The target is a bacterial bleomycin resistance protein, possibly a single domain of it, and the binder is a 63-residue minibinder.

Target sequence: MEKLIEAVIPVLMSRDVAASLAFYEKLGFVEVFRDQADSPRYAAVARDGLELQLQWQDPSHWDHVLDRPVYRFYVSDVERAYAEFLRTGAIPASGSGPWCRPGDTPWGTREFHVRDPDGNGLQFYRAV

Starting binder sequence: SARRERNRKLLEEALEILESLKSRGKKIDQELLEGVKSWLEAGEFDSEDIDIARQAIAFYKKQ

In silico complex, binder last:
């Protein structure tokens, strides 16, 4: 069946787009574009045929602790993703809390959770 | 704030459900229970913590 909608590209809010670009590079994303070389306000990154975009948002207009959404990343191998992100420094070695390291959830997935610099929640998972 | 208070009450609901199931000998995720306790005790929790608590409530309320 032909797909009319071919992709969804989330636009994530960022307090510092350059810092976000550096963080997503640690997750293996490659920069596609930025709007300006210094102090970018809009950028895109891609990995494995998937794209995310980053948009500067004035932090006085939102609460980066209470108002950040969670994004779920279906991955082919949870342990390999975790090992990669630990090696690149995207994940601190001494994290705490549920699923700060790979684990099975009661609701039928194996996952681990990461937070980007702006409090966006990133959950890397696979059905088990 | 009103949002923080609503979120704290949601965490308290998650804790109550998990502790009730545990006291009745039902299997629960111990790391999740300890996580919810830690967040409430510290008074520090973010949107991802609340998402986890919502998933826990949804799953365990049916147990």
């Amino acid at each position: 069946m032909e797909k009319l909608i071919e992709a969804v590209i989330p636009v994530l809010m960022s307090r510092d787009v350059a810092a976000s670009l550096a963080f997503y590079e640690k997750l293996g994303f490659v920069e596609v574009f930025r709007d300006q070389a210094d102090s970018p306000r809009y950028a895109a990154v891609a990995r494995d045929g998937l794209e995310l975009q980053l948009q500067w948002q004035d932090p006085s207009h939102w609460d980066h602790v209470l108002d950040r959404p969670v994004y779920r990343f279906y991955v082919s191998d949870v342990e390999r993703a975790y090992a990669e992100f630990l090696r690149t420094g995207a994940i601190p070695a001494s994290g705490s809390g549920p699923w700060c390291r790979p684990g099975d959830t009661p609701w039928g997935t194996r996952e681990f959770h990461v937070r980007d610099p702006d409090g966006n929640g990133l959950q890397f998972y696979r059905a088990v | 704030s009103a949002r923080r208070e609503r979120n704290r009450k949601l965490l308290e609901e998650a804790l109550e459900i998990l502790e009730s199931l545990k006291s009745r000998g039902k299997k629960i995720d111990q790391e999740l229970l300890e996580g919810v306790k830690s967040w409430l005790e510290a008074g520090e929790f973010d949107s991802e913590d609340i998402d986890i608590a919502r998933q826990a409530i949804a799953f365990y309320k049916k147990q």

Every structure and every effect on binding described here is computed from models, and none of it has been tested at the bench.

The first trial makes the mutation R3I in the binder's first helix. In the starting design, R3 lies against the target's L66 and forms a salt bridge with the target's D67. The verdict for this change is strongly stabilizing for binding, as a prediction, so R3I is carried forward into the parent sequence. In the model, I3 rests on both L66 and D67, while the binder's R6 takes up a salt bridge with D67 and its N7 hydrogen-bonds to the backbone of L66. Elsewhere, binder residue E31 loses its contact with P98, and E48 loses its salt bridge with R115 and its contact with G121. A likely reason for the gain is that a greasy side chain suits L66 better, while R6 still answers the charge on D67.

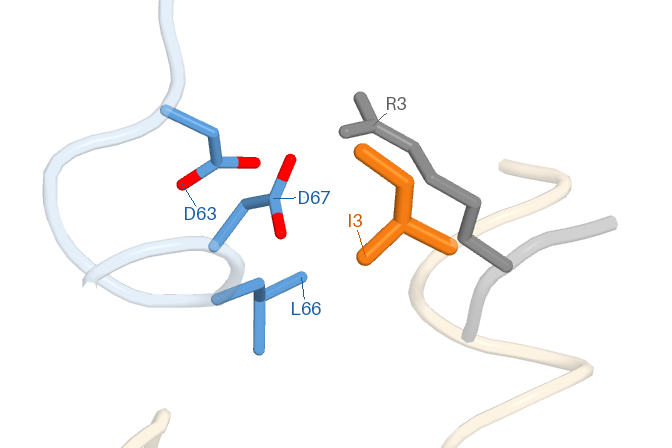
Close-up of R3I, with the old side chain in gray, the new one in orange and the target's D63, L66 and D67 in blue. Here and below, any dashes link polar atoms that lie close in one sampled model; the text counts only contacts that most of the models share.

The next trial is E48Y, in the third helix. In the parent sequence, E48 hydrogen-bonds to the target's H113 and Q123 and packs against H113 and R115. The E48Y variant is predicted to bind much less strongly, and the parent sequence stays as it is. The model does not settle on a trustworthy placement for the complex, so there are no new contacts to read. Tyrosine is considerably larger than glutamate, and its bulk may be hard to fit here, but that is only an inference.

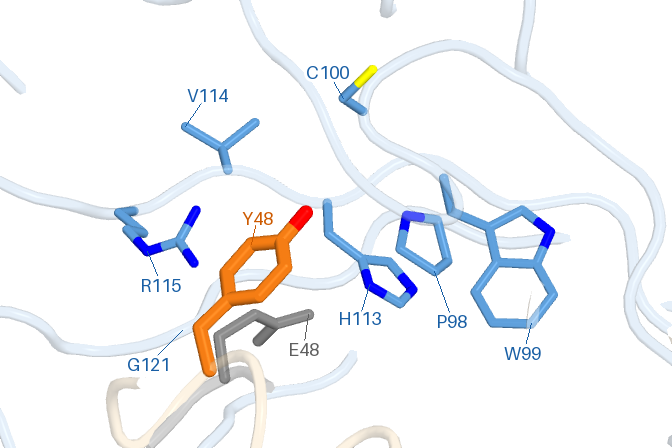
Close-up of E48Y, with the target's P98, W99, C100, H113, V114, R115 and G121.

I52L changes another position in the third helix, where I52 sits against the target's W99 and H113. The predicted outcome is a large loss of affinity, and the mutation is dropped. Once more the modeled complex is too uncertain to give contacts. Isoleucine and leucine are equally greasy and equal in size, differing only in where the chain branches, so the shape of the side chain may matter at this position.

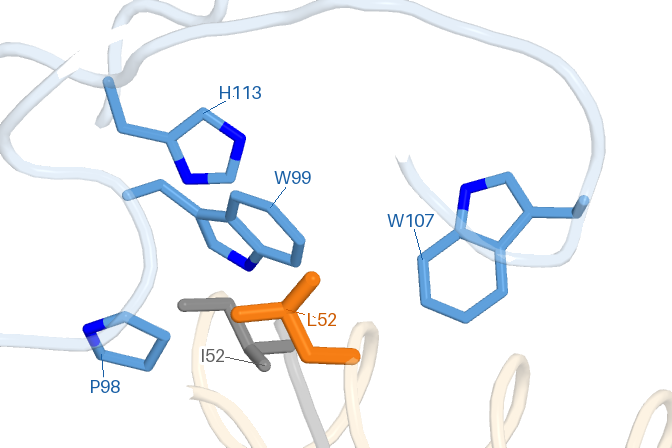
Close-up of I52L, with the target's P98, W99, W107 and H113.

D46F is in the loop just before the third helix. D46 touches the target's V65 and R115 and forms a salt bridge with R115. When binding is evaluated on the model, D46F hurts it badly, and the parent sequence is kept. F46 still covers V65 and R115 but cannot pair with the arginine's charge. The binder's E48 regains a salt bridge with R115 while no longer packing on it, and E31 reaches P98. On the other side of the balance, N7 loses its hydrogen bond to the backbone of L66, and the binder's F45 comes away from L66. The missing negative charge at position 46 is a plausible cause.

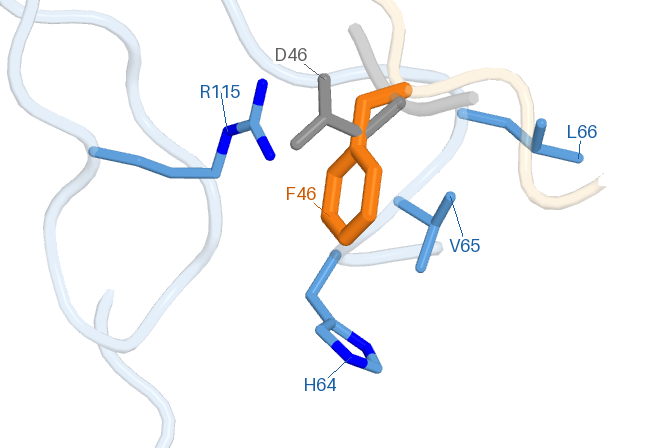
Close-up of D46F, with the target's H64, V65, L66 and R115.

F59L is near the end of the third helix, where F59 packs against the target's P106 and W107. The verdict is strongly destabilizing for binding, again as a prediction, and F59 stays. The model offers no dependable arrangement to compare with the old one. Leucine is greasy too but has no aromatic ring, and the ring may be what P106 and W107 need to pack against.

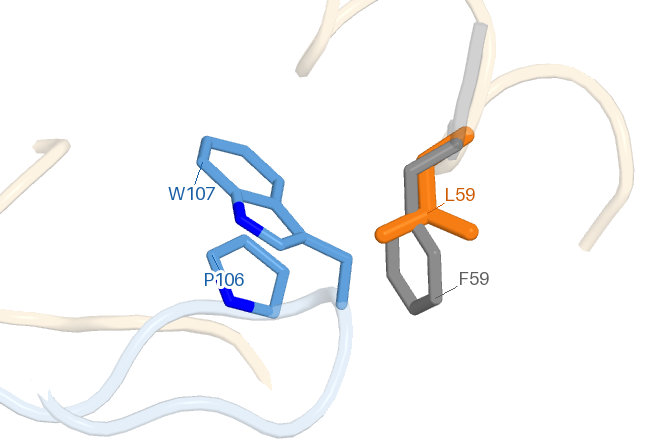
Close-up of F59L, with the target's P106 and W107.

E48I returns to position 48, where the parent sequence still has the glutamate that hydrogen-bonds to H113 and Q123 and packs on H113 and R115. The E48I variant is predicted to bind more strongly, by a clear margin, and the mutation joins R3I in the parent sequence. I48 gives up both hydrogen bonds but packs against H113, R115 and G121. The binder's A56 gains contact with W107, while D46 no longer packs on V65 or R115. Greasy contact in a side chain smaller than tyrosine may be worth more here than the polar bonds it replaces.

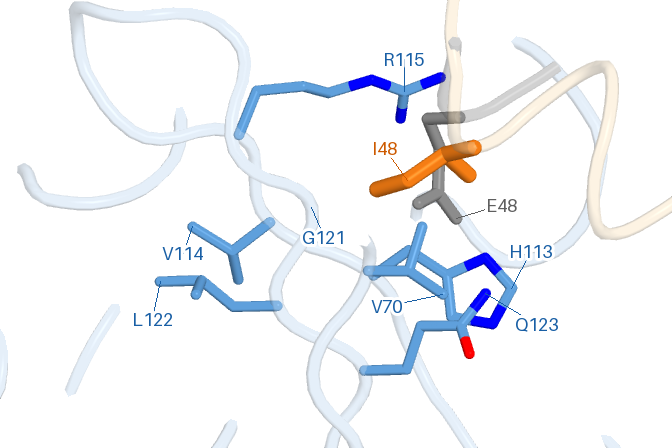
Close-up of E48I, with the target's V70, H113, V114, R115, G121, L122 and Q123.

W39Y is in the second helix, where W39 packs on the target's P98. The predicted outcome is a large loss of affinity, and the tryptophan is kept. Y39 still touches P98. Around it, the binder's D46 packs on R115 again, S47 trades a hydrogen bond to the backbone of R68 for one to the backbone of G119, and A56 loses W107. Tyrosine is the smaller aromatic and may cover less of the proline, but these contacts alone do not account for so large a drop.

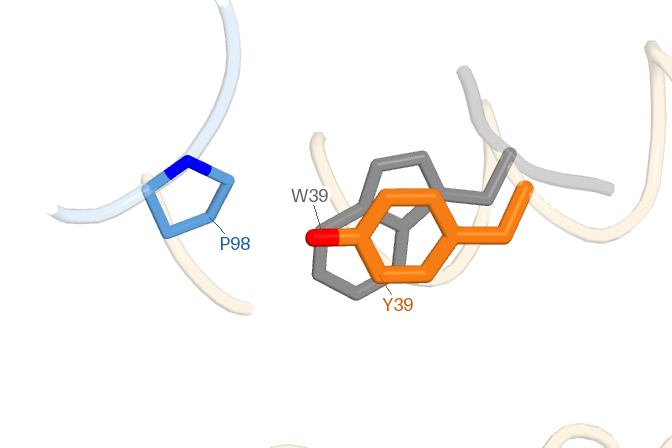
Close-up of W39Y, with the target's P98.

F59Y is a second mutation at position 59, where F59 meets P106 and W107. When binding is evaluated on the model, F59Y neither helps nor hurts it, and the parent sequence keeps its phenylalanine. Y59 packs on the same two target residues. Tyrosine keeps the aromatic ring that leucine lacks, which fits the idea that the ring is what counts here.

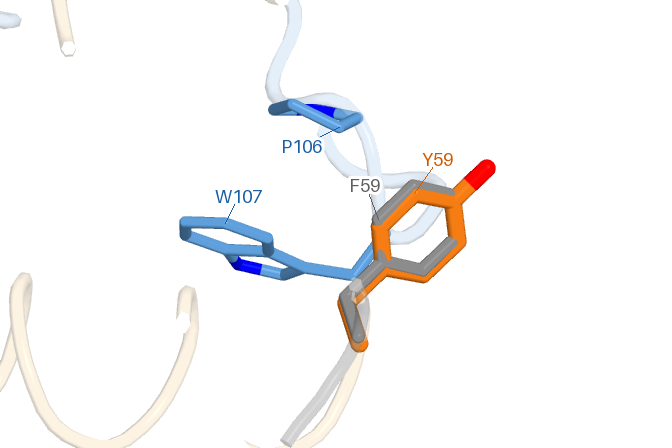
Close-up of F59Y, with the target's P106 and W107.

D51E lengthens an acidic side chain in the third helix. D51 packs on the target's V70 and hydrogen-bonds to Q123. The verdict is neutral for binding, as far as the model can tell, and the mutation is not carried forward. E51 stays against V70 but loses the hydrogen bond to Q123. The negative charge is unchanged, and the contacts do not show why losing that bond costs nothing.

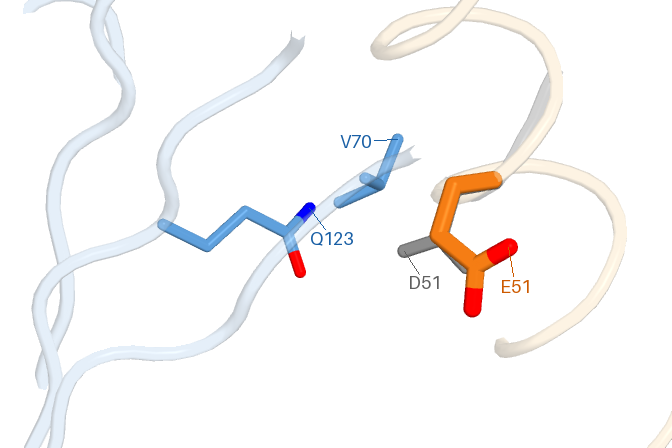
Close-up of D51E, with the target's V70 and Q123.

E31L is in the second helix, where E31 in the current parent sequence only grazes the target's G97 and P98. The E31L variant is predicted to bind about as strongly, so the glutamate remains. L31 packs properly on P98, while the binder's A56 loses its contact with W107. The extra greasy contact seems to bring no net benefit, perhaps because it is small or is offset at A56.

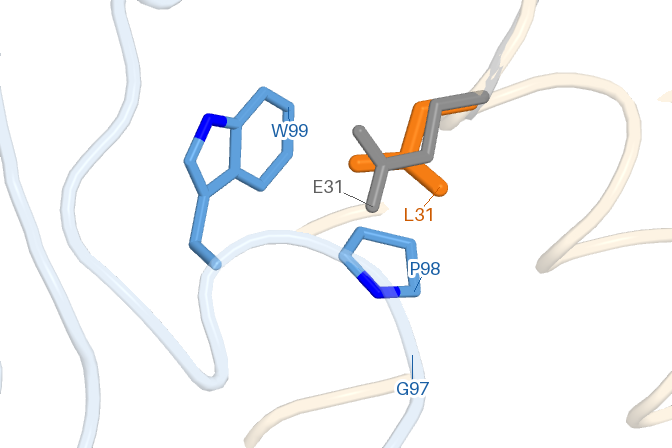
Close-up of E31L, with the target's G97, P98 and W99.

E31M tries a longer, more flexible greasy side chain at the same position, again replacing a glutamate that only grazes G97 and P98. The predicted outcome is no real change in affinity, and the parent sequence stands. M31 packs on both P98 and W99. As with leucine, added contact at this position does not translate into a predicted gain, which suggests that the position has little influence.

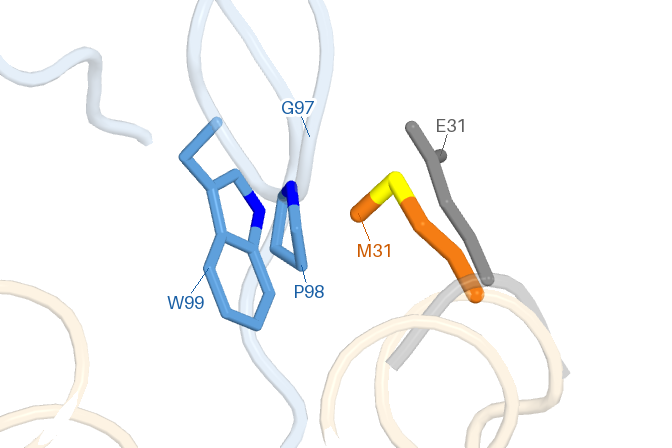
Close-up of E31M, with the target's G97, P98 and W99.

S47D is at the start of the third helix, where the side chain of S47 hydrogen-bonds to the backbone of the target's R68 and S47 also packs on that residue. When binding is evaluated on the model, S47D hurts it badly, and the serine stays. D47 actually makes more contacts, with hydrogen bonds to the backbone of D67 and R68 and packing on both. It also places a negative charge close to the one on D67, and repulsion between them is the likely cost.

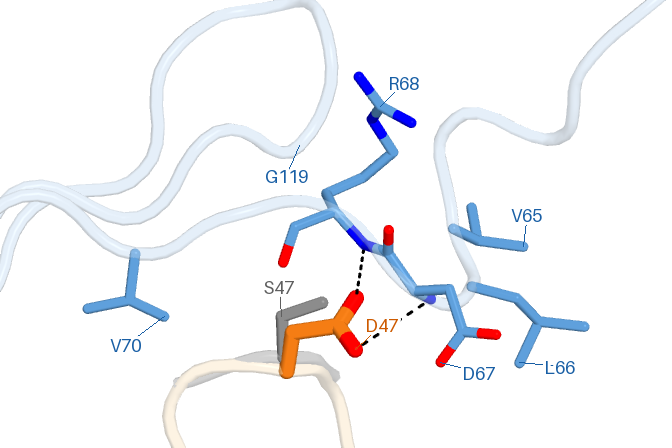
Close-up of S47D, with the target's V65, L66, D67, R68, V70 and G119.

D49N removes a charge in the third helix, where D49 forms a salt bridge with the target's R115. The verdict is stabilizing for binding, by a clear predicted margin, and D49N joins the parent sequence. N49 holds R115 through a hydrogen bond instead. The binder's E31 now packs on P98, and S47 moves its hydrogen bond from the backbone of R68 to that of G119. D46 still pairs with R115, so a second negative charge may be unnecessary, though the contacts do not clearly explain why losing it helps.

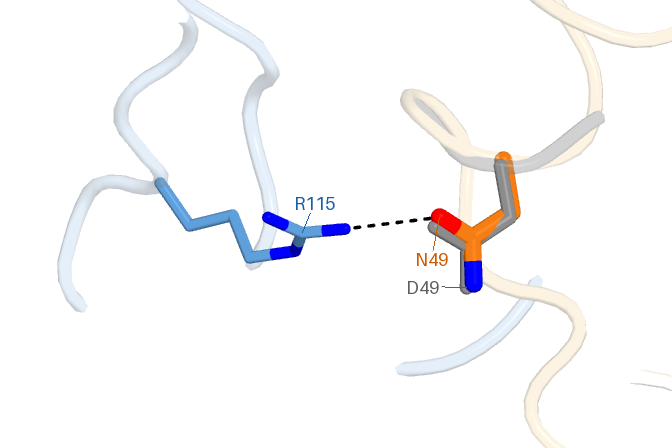
Close-up of D49N, with the target's R115.

L32W enlarges a greasy residue in the second helix, where L32 packs on the target's W99 and W107. The L32W variant is predicted to bind much less strongly, and the leucine is kept. W32 touches W99, P106 and W107, one more residue than before, so the listed contacts do not explain the loss. Tryptophan is much bulkier than leucine, and crowding is a reasonable guess.

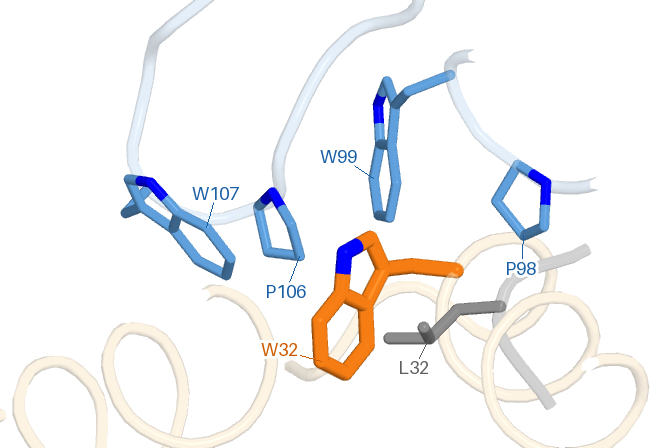
Close-up of L32W, with the target's P98, W99, P106 and W107.

D29S shortens a loop residue, D29, that packs on the target's P106. The predicted outcome is a large loss of affinity, and the aspartate stays. S29 hardly reaches P106, and the binder's L32 loses W107. S47 shifts its hydrogen bond from the backbone of G119 back to that of R68, and Q55 gains one to W107, but these do not make up the difference. The smaller side chain probably gives up useful contact at P106.

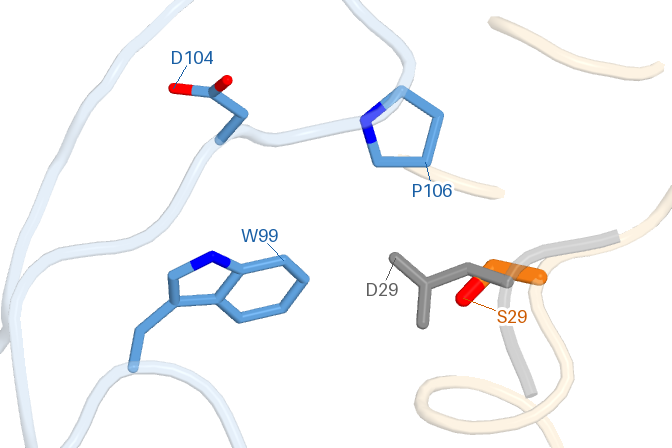
Close-up of D29S, with the target's W99, D104 and P106.

N7D is in the first helix, where the side chain of N7 hydrogen-bonds to the backbone of the target's L66. When binding is evaluated on the model, N7D hurts it, clearly though less severely than the worst mutations, and the asparagine is kept. D7 loses that hydrogen bond and sits close to D67. Two negative charges near each other are a likely reason, as with S47D.

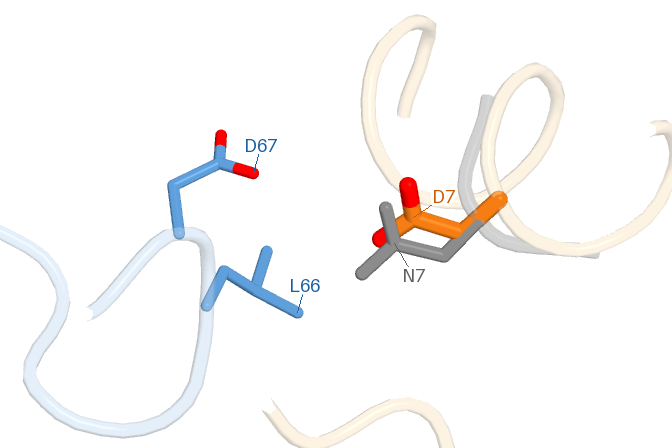
Close-up of N7D, with the target's L66 and D67.

The best design overall is therefore the starting sequence with R3I+E48I+D49N, and it is predicted to bind far more strongly than the start.

Final binder sequence: SAIRERNRKLLEEALEILESLKSRGKKIDQELLEGVKSWLEAGEFDSINIDIARQAIAFYKKQ

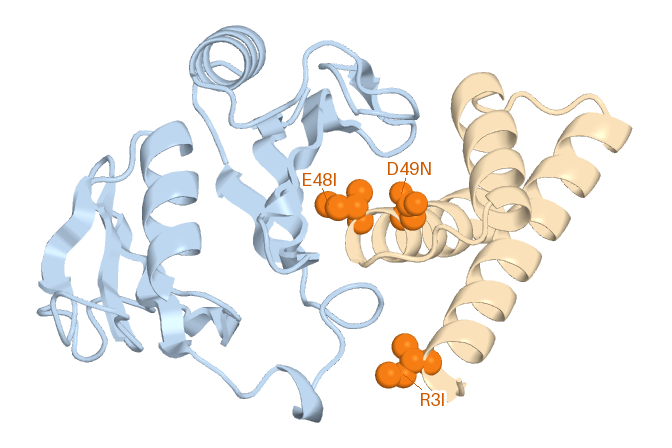
The whole final complex, with the target in pale blue, the binder in pale orange and the side chains that differ from the start shown as orange spheres.

Taken together, the predictions favor a binder that treats this site as three neighboring patches. Around L66 and D67, they favor a greasy residue at position 3, with R6 nearby to pair with D67, and a neutral polar residue at positions 7 and 47. Aspartate at either of those two lands near D67 and is predicted to cost affinity.

Around H113 and R115, they favor isoleucine at 48 and at 52, an acidic residue at 46 to pair with R115, and asparagine at 49. Tyrosine at 48, leucine at 52 and phenylalanine at 46 all look costly.

Along P98, W99, P106 and W107, they favor tryptophan at 39, leucine at 32, aspartate at 29 and an aromatic residue at 59, where phenylalanine and tyrosine come out alike but leucine does not. Positions 31 and 51 look tolerant of the few changes tried. More contact is not a reliable guide on this target: L32W and S47D both touch more of it and are still predicted to bind much less strongly.